Client: The target is an N-acetyltransferase domain-containing protein, and my binder is a nanobody. What chemical problem does the site pose?

Consultant: It is largely a face of beta strands where hydrophobic side chains lie among polar and acidic ones. A binder has to cover the greasy parts without burying polar groups unpaired. All structures and binding changes here come from a computational model, and none is measured.

Client: The target sequence is: MTEYKDSLAESFKAGVTTVRNDKFHRYELHVDGELAVISQFLDKPGHIDFIHTETKPQFNGQGLAKVLAHFALDDVVASGKRIIPHCPYIAAYLKKHEGYEQDVDWPAEMPVGEPDNE

The starting nanobody, numbered sequentially like the target, is: QVQLVESGGGLVQAGGSLRLSCAASGRTFLISNMGWFRQAQGKEREFVATISTVFGTTYYTNSVKGRFTISRDDATNTVYLQMNSLKPEDTAIYYCAARLFSSTEGGTEPGGYAYWGQGTQVTVSS

The two are predicted to dock like this:
């Protein structure tokens, strides 16, 4: 609890803001107003399906994608939806961080086709 | 689903230039990367270049660095491959491809791409 709160406060002190952008179907992390990290998703019945995470190259290596993943996963759980981690970054994050085990539906295989919205 | 349509191929003399285009349509907001692959007669399909859809991060195979430039127009969901200083060994069918699930790196393997165009022939004469 204490370390969790300290990590979030530290992220915001660095001029970091996190937001869900439903227009572009993604979670966003901004540094001093500049978009630095995104995690794209599909909003499915009962699920948020994470499909792509990308960091702007100038922000690589600063742990920002980890900050965004934490924010995004907490937001999904708070909304009452389950997580599908098709995105390799989100999948790796979930394997390294406890607390989401009961909220995750792991895909059986990495799909190469269109994400299901049909 | 996503459809990809290539254009811009043709016959050009060595040292010349061509610009390939790939227009993506359909549910294009799901695409994480777009790229170009090529296949010469009798050879396996090989990676040429890729570009990420949000930040435009590019990666090229070594044999084309400095000669080819990949770019993307977000407004039209079109990816371009500007090919300069063309050599006979660049002769191939060029395929546009789109990837749905990716990290910020990688994407050089054809098996990770879900959608493919029909291909456009590029022939470089000596």
């Amino acid at each position: 609890m204490t370390e969790y709160k300290d990590s979030l406060a530290e992220s915001f002190k660095a001029g970091v803001t996190t937001v869900r952008n439903d227009k572009f179907h993604r979670y966003e992390l901004h540094v001093d107003g500049e978009l630095a990290v995104i995690s794209q998703f599909l909003d499915k019945p009962g699920h948020i399906d994470f499909i792509h995470t990308e960091t702007k190259p100038q922000f690589n290596g600063q742990g920002l994608a980890k900050v965004l993943a934490h924010f995004a996963l907490d937001d999904v759980v708070a909304s009452g939806k389950r997580i599908i981690p098709h995105c390799p970054y989100i999948a790796a994050y979930l394997k390294k961080h406890e607390g989401y085990e009961q909220d995750v539906d792991w895909p059986a295989e990495m799909p190469v086709g269109e994400p299901d919205n049909e | 689903q996503v459809q990809l349509v290539e254009s811009g191929g043709g016959l050009v003399q060595a040292g010349g230039s061509l610009r390939l285009s790939c227009a993506a349509s359909g549910r294009t907001f799901l695409i994480s990367n777009m790229g170009w692959f090529r296949q010469a007669q009798g050879k396996e399909r090989e990676f040429v270049a890729t570009i990420s859809t949000v930040f435009g991060t590019t990666y090229y195979t070594n044999s084309v660095k400095g000669r080819f430039t990949i770019s993307r127009d977000d407004a039209t969901n079109t990816v371009y491959l500007q090919m300069n200083s063309l050599k006979p060994e660049d002769t191939a069918i060029y395929y546009c491809a789109a990837r749905l699930f990716s990290s910020t790196e990688g994407g050089t393997e054809p098996g990770g791409y879900a959608y493919w165009g029909q291909g456009t022939q590029v022939t470089v004469s000596s």

The first step swaps L30I in the binder's CDR1 and F101W in CDR3. L30 touches target L42, while F101 meets target I51, H86 and P115. Is predicted binding preserved, improved or reduced?

Consultant: Reduced, so the start remains the running best. The nanobody docks differently: I30 has no stable partner, and W101 lies against target I38, Q40 and H52. The larger ring may not fit the old site, though either swap could be responsible.

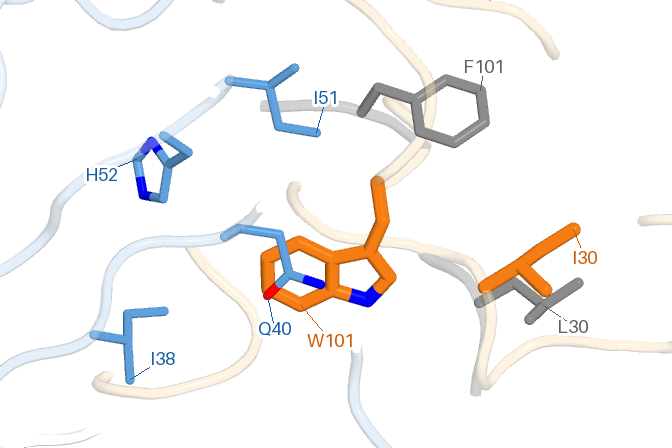
L30I and F101W near target I38, Q40, I51 and H52, with the old binder overlaid on the new pose, old side chains gray, new ones orange and target residues blue. Dashes in these pictures mark polar contacts in a single prediction; the text follows the consensus of the predictions, so the two can differ.

Client: Next come S32T in CDR1, where serine touches target H52, and F101Y. My colleague expects weaker binding. Do the predictions agree?

Consultant: No, predicted binding is far stronger, and both swaps carry forward. T32 keeps H52 and hydrogen-bonds to target E114, while Y101 keeps I51 and H86. As the pose shifts, binder R99 and S103 bond to the backbone of target V112, though binder S102 loses its bond to H52. The added polar pairing plausibly helps, but neither swap can be credited alone.

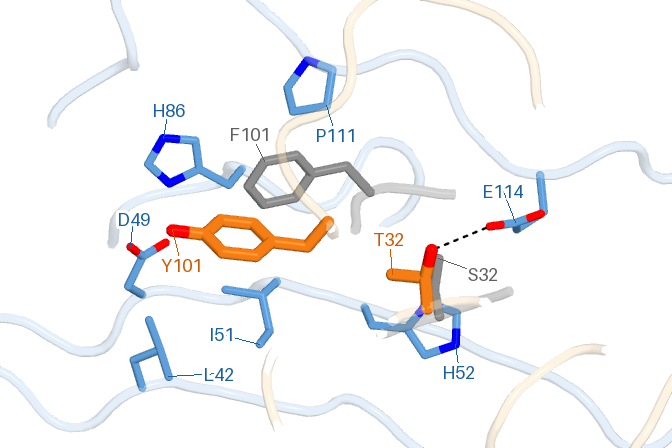
S32T and F101Y with target D49, I51, H52, H86 and E114.

Client: Binder N33 touches target E114. What does N33Y do to predicted affinity?

Consultant: Nothing meaningful, so N33 stays. Y33 leans on target H52, and binder Y101 gains a hydrogen bond to target D49, but CDR2 loses backbone bonds to target E54. Gains and losses seem to cancel.

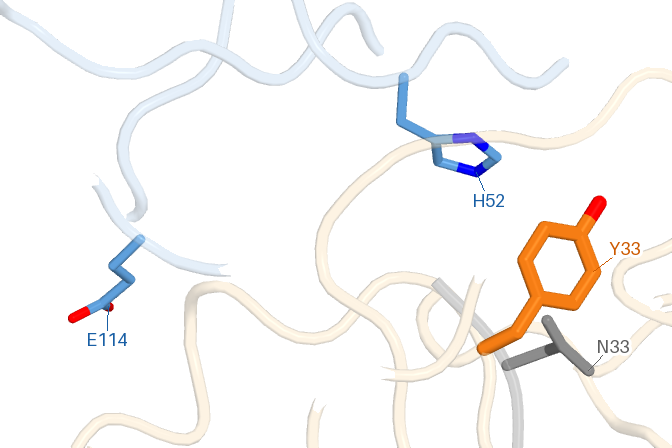
N33Y with target H52 and E114.

Client: Any modelled benefit from T58R with Y101I? Binder T58, in CDR2, has no lasting contact, and Y101 rests against target I51 and H86.

Consultant: None; the pair is a large predicted liability. The nanobody cannot be placed reliably, so there are no new contacts to read. Losing the flat ring is a plausible cause, but the arginine may contribute.

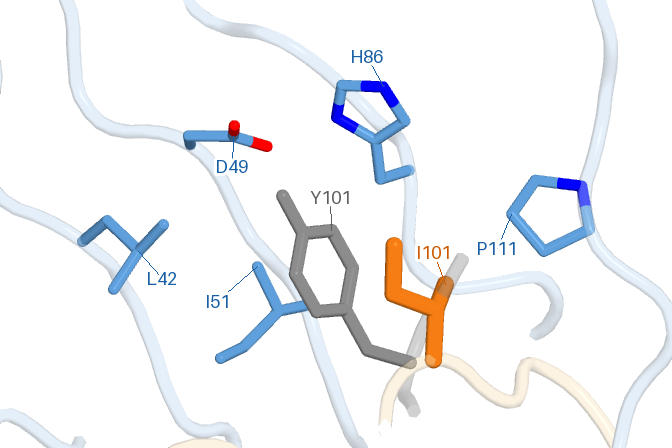
Y101I, overlaid on the earlier pose, with target L42, D49, I51, H86 and P111.

Client: In CDR2, S52 hydrogen-bonds to target E54, and V54 touches I38 and E54, bonding to the latter through its backbone. Would S52Y with V54R give a firmer predicted hold?

Consultant: No, a much weaker one, with no dependable pose. Arginine might look suited to a glutamate, but two bulky side chains probably crowd a spot that small ones fit.

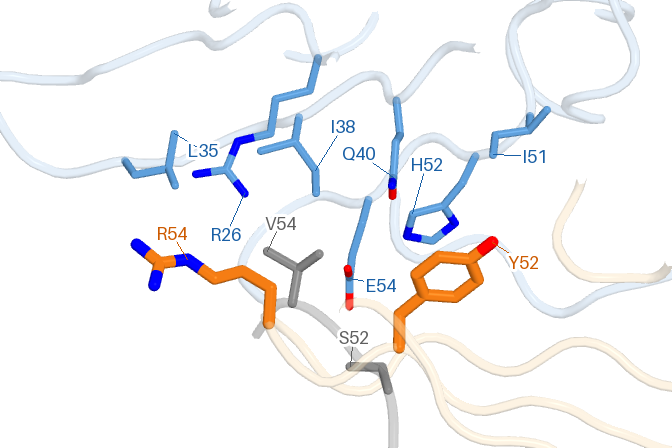
S52Y and V54R with target I38, Q40, H52 and E54.

Client: Now Y101W and S102W. Binder Y101 covers target I51 and H86, and S102 grazes P111. Is modelled binding kept, improved or reduced?

Consultant: Greatly reduced. W101 again ends up by target I38, Q40 and H52, while W102 only brushes I51 and V112. Binder L30, T32 and S52 lose contacts. Seeing tryptophan relocate twice suggests it suits the H86 site poorly.

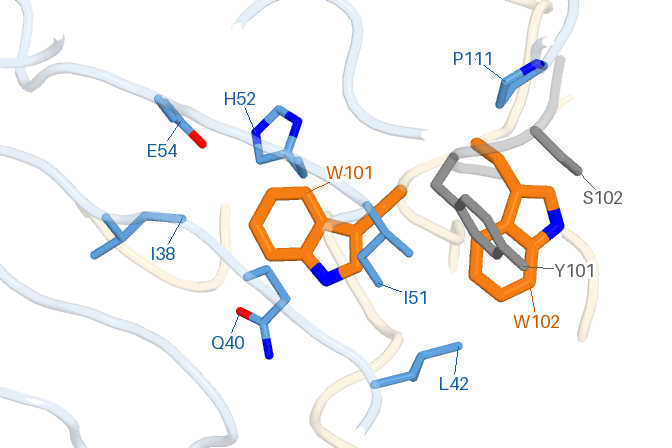
Y101W and S102W with target I38, Q40, I51, H52 and P111.

Client: Binder T32 touches target H52 and hydrogen-bonds to E114. Is my colleague right to predict weaker binding for T32V?

Consultant: No, computed binding is comparable, and T32 stays. Valine gives up the hydroxyl but contacts target I51 and H52. In the shifted pose, binder R27 forms a salt bridge with E114 while F29 loses its contacts. The threonine's bond therefore appears replaceable.

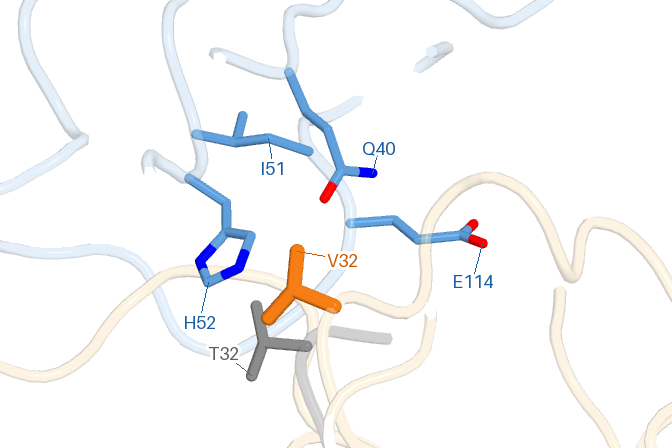
T32V with target Q40, I51, H52 and E114.

Client: In CDR3, R99 bonds to the backbone of target V112, beside Y101 on I51 and H86. What do R99K and Y101L do to expected affinity?

Consultant: They lower it sharply in the model, leaving the pose uncertain. Lysine keeps the charge but offers less hydrogen-bonding reach. Leucine, like isoleucine, lacks a ring, which hints that greasiness is insufficient at 101, although neither was tested alone.

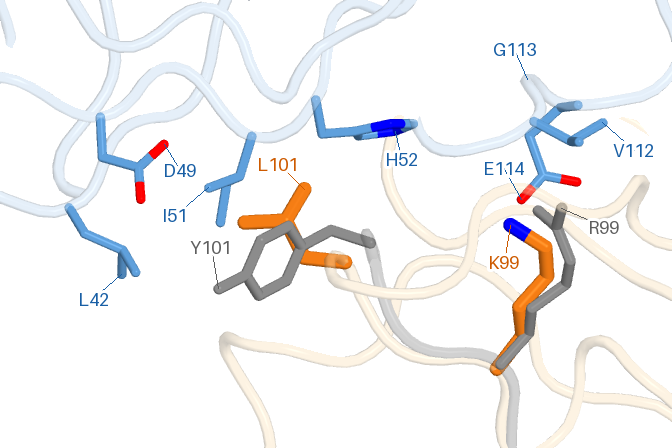
R99K and Y101L, overlaid on the earlier pose, with target I51, H52, V112 and E114.

Client: Binder F29, in CDR1, touches target L42 and makes a backbone bond to Q40. Any predicted benefit from F29L?

Consultant: Yes, a predicted benefit, making this the running best. L29 moves to target F24, while binder L30 gains H25 and T32 gains I51. Backbone bonds to target E54 and V112 are lost. The smaller hydrophobic side chain may let CDR1 settle more comfortably.

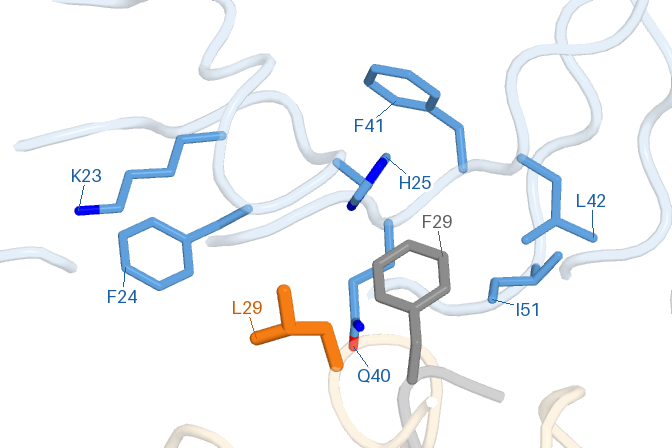
F29L with target F24, H25, Q40 and L42.

Client: Binder T32 now contacts target I51 and H52, and N33 skims H52. Would T32N with N33R hold more firmly in the model?

Consultant: Yes, predicted binding is firmer, and both carry forward. N32 keeps H52 and hydrogen-bonds to target Q40, as does the backbone of binder L30. Two amides make natural partners, which may explain the gain. R33 finds no persistent contact, so its share is unclear.

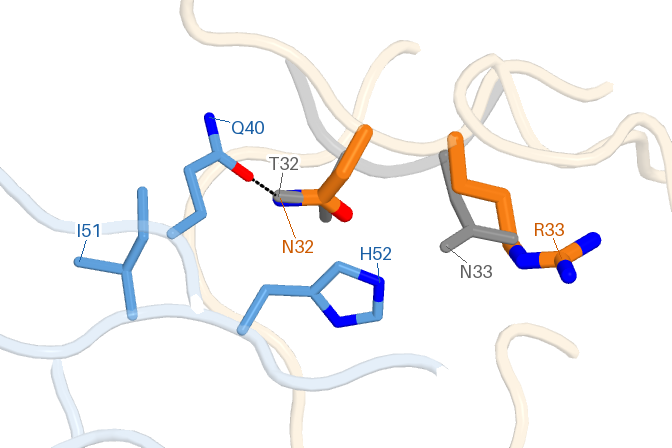
T32N and N33R with target Q40, I51 and H52.

Client: Binder F55, in CDR2, lies across target L35, A36, E54, T55 and K56, while G111 in CDR3 grazes V112. Do F55W and G111W preserve, improve or reduce predicted binding?

Consultant: They reduce it greatly, and no trustworthy pose emerges. The larger ring may overfill the phenylalanine's site, or CDR3 may need glycine's flexibility.

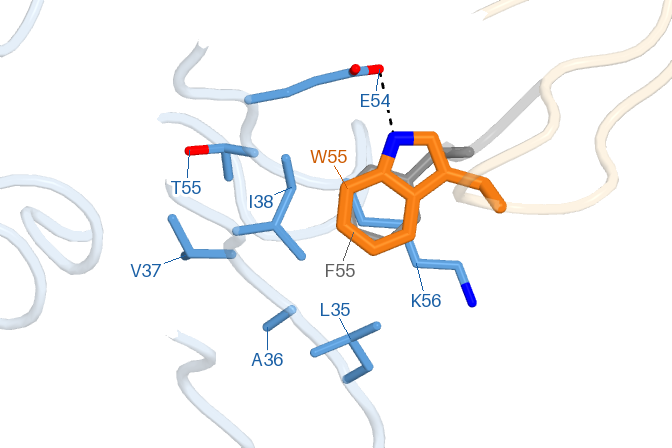
F55W with target L35, A36, E54, T55 and K56.

Client: Binder Y101 now hydrogen-bonds to target D49 and also touches I51, H86 and P111. My colleague expects Y101F, with G111L at that glycine near V112, to bind more poorly. Your opinion?

Consultant: The prediction agrees: binding is far poorer and the placement unreliable. Phenylalanine cannot donate the bond to D49, but replacing the glycine could also be costly.

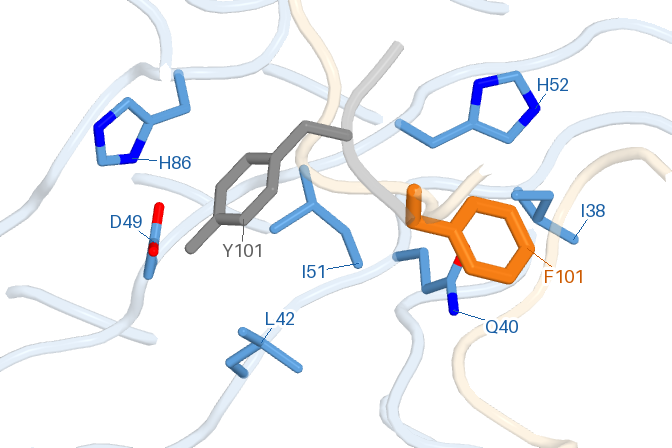
Y101F, overlaid on the earlier pose, with target D49, I51, H52 and H86.

Client: What does Y101F do to computed affinity when paired with A114D? That CDR3 alanine only brushes target V112 and G113.

Consultant: Predicted affinity falls steeply. F101 contacts target L42, I51 and H86 without the D49 bond, binder L100 loses I51, and D114 has no regular partner. Both Y101F pairs point to the hydroxyl, though an aspartate near the target's acidic tail could also hurt.

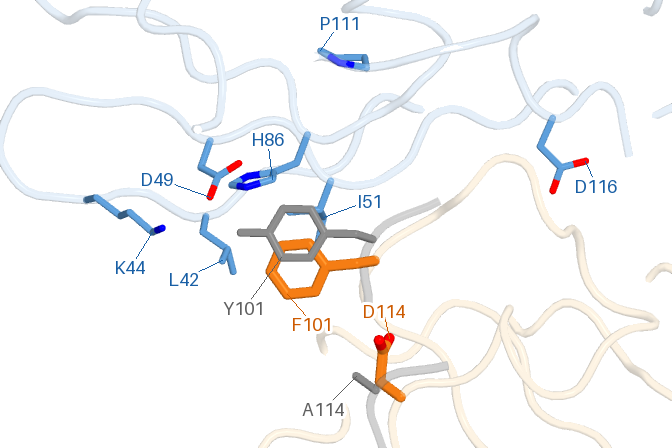
Y101F and A114D with target L42, D49, I51, H86 and D116.

Client: Binder S102 bonds to target H52 and, through both backbone and side chain, to the backbone of I51. S103 just reaches P88. Any predicted benefit from S102T with S103R?

Consultant: None; the predicted loss is large. T102 merely grazes target H86, and R103 grazes P111 and V112. The pose shifts, pulling CDR1 off F24, H25 and Q40. Threonine's extra methyl may obstruct serine's close approach, or the arginine may displace the loop.

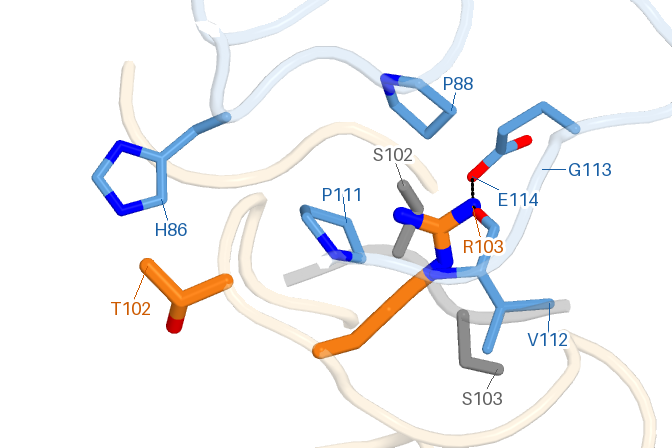
S102T and S103R, with the old binder overlaid on the new pose, near target H86, P88, P111 and V112.

Client: Binder F55 spans target L35, A36 and E54 through K56, and Y113 in CDR3 lightly touches V112. Would F55Y with Y113A give a firmer modelled hold?

Consultant: No, a far weaker one is predicted, without a credible pose. The added hydroxyl may lack room or a partner, or Y113 may support the shape of CDR3. No contacts are available to decide.

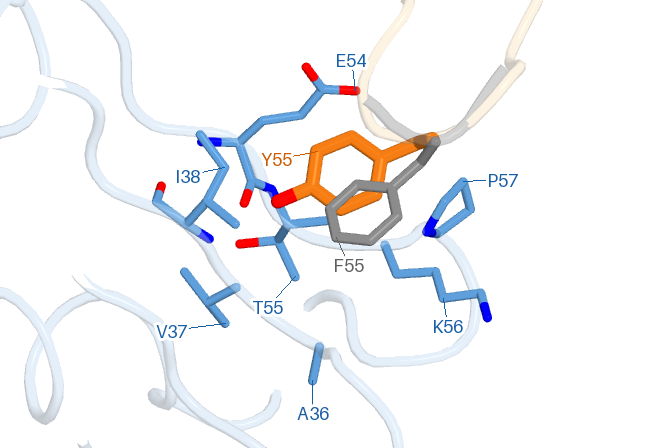
F55Y, overlaid on the earlier pose, with target A36, I38, E54, T55 and K56.

Client: Which design is best overall?

Consultant: The one carrying F29L, S32N, N33R and F101Y. It has a confidently modelled interface and is predicted to bind far better than the start.

Its sequence is: QVQLVESGGGLVQAGGSLRLSCAASGRTLLINRMGWFRQAQGKEREFVATISTVFGTTYYTNSVKGRFTISRDDATNTVYLQMNSLKPEDTAIYYCAARLYSSTEGGTEPGGYAYWGQGTQVTVSS

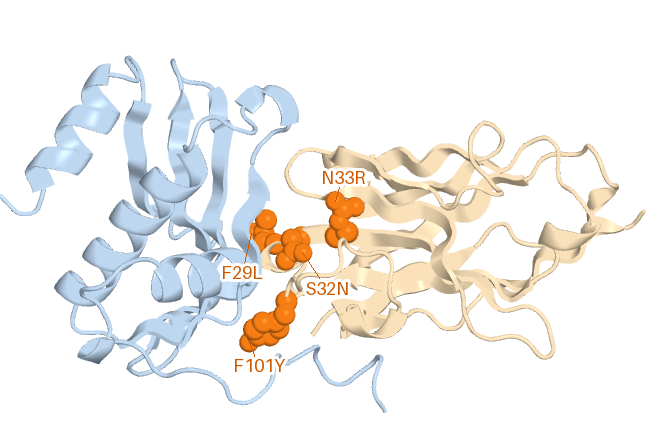
The final complex, with the target pale blue, the binder pale orange and side chains that differ from the start as orange spheres.

Client: So what does this target want from a binder?

Consultant: In CDR3, the predictions favor tyrosine at 101, its ring against target I51 and H86 and its hydroxyl paired with D49. Around it, L100 covers target I51, R99 bonds to H52, and a small S102 bonds to both. In CDR1 they favor leucines at 29 and 30 against target F24, H25 and L42, and asparagine at 32 facing Q40, adopted together with R33. In CDR2 they favor keeping S52 bonded to target E54, a compact V54 by I38, and F55 against L35 and A36.

They argue against replacing Y101, enlarging binder positions 52, 54, 55 or 102, and filling in G111. Those warnings all come from paired swaps, so blame for any single position remains an inference.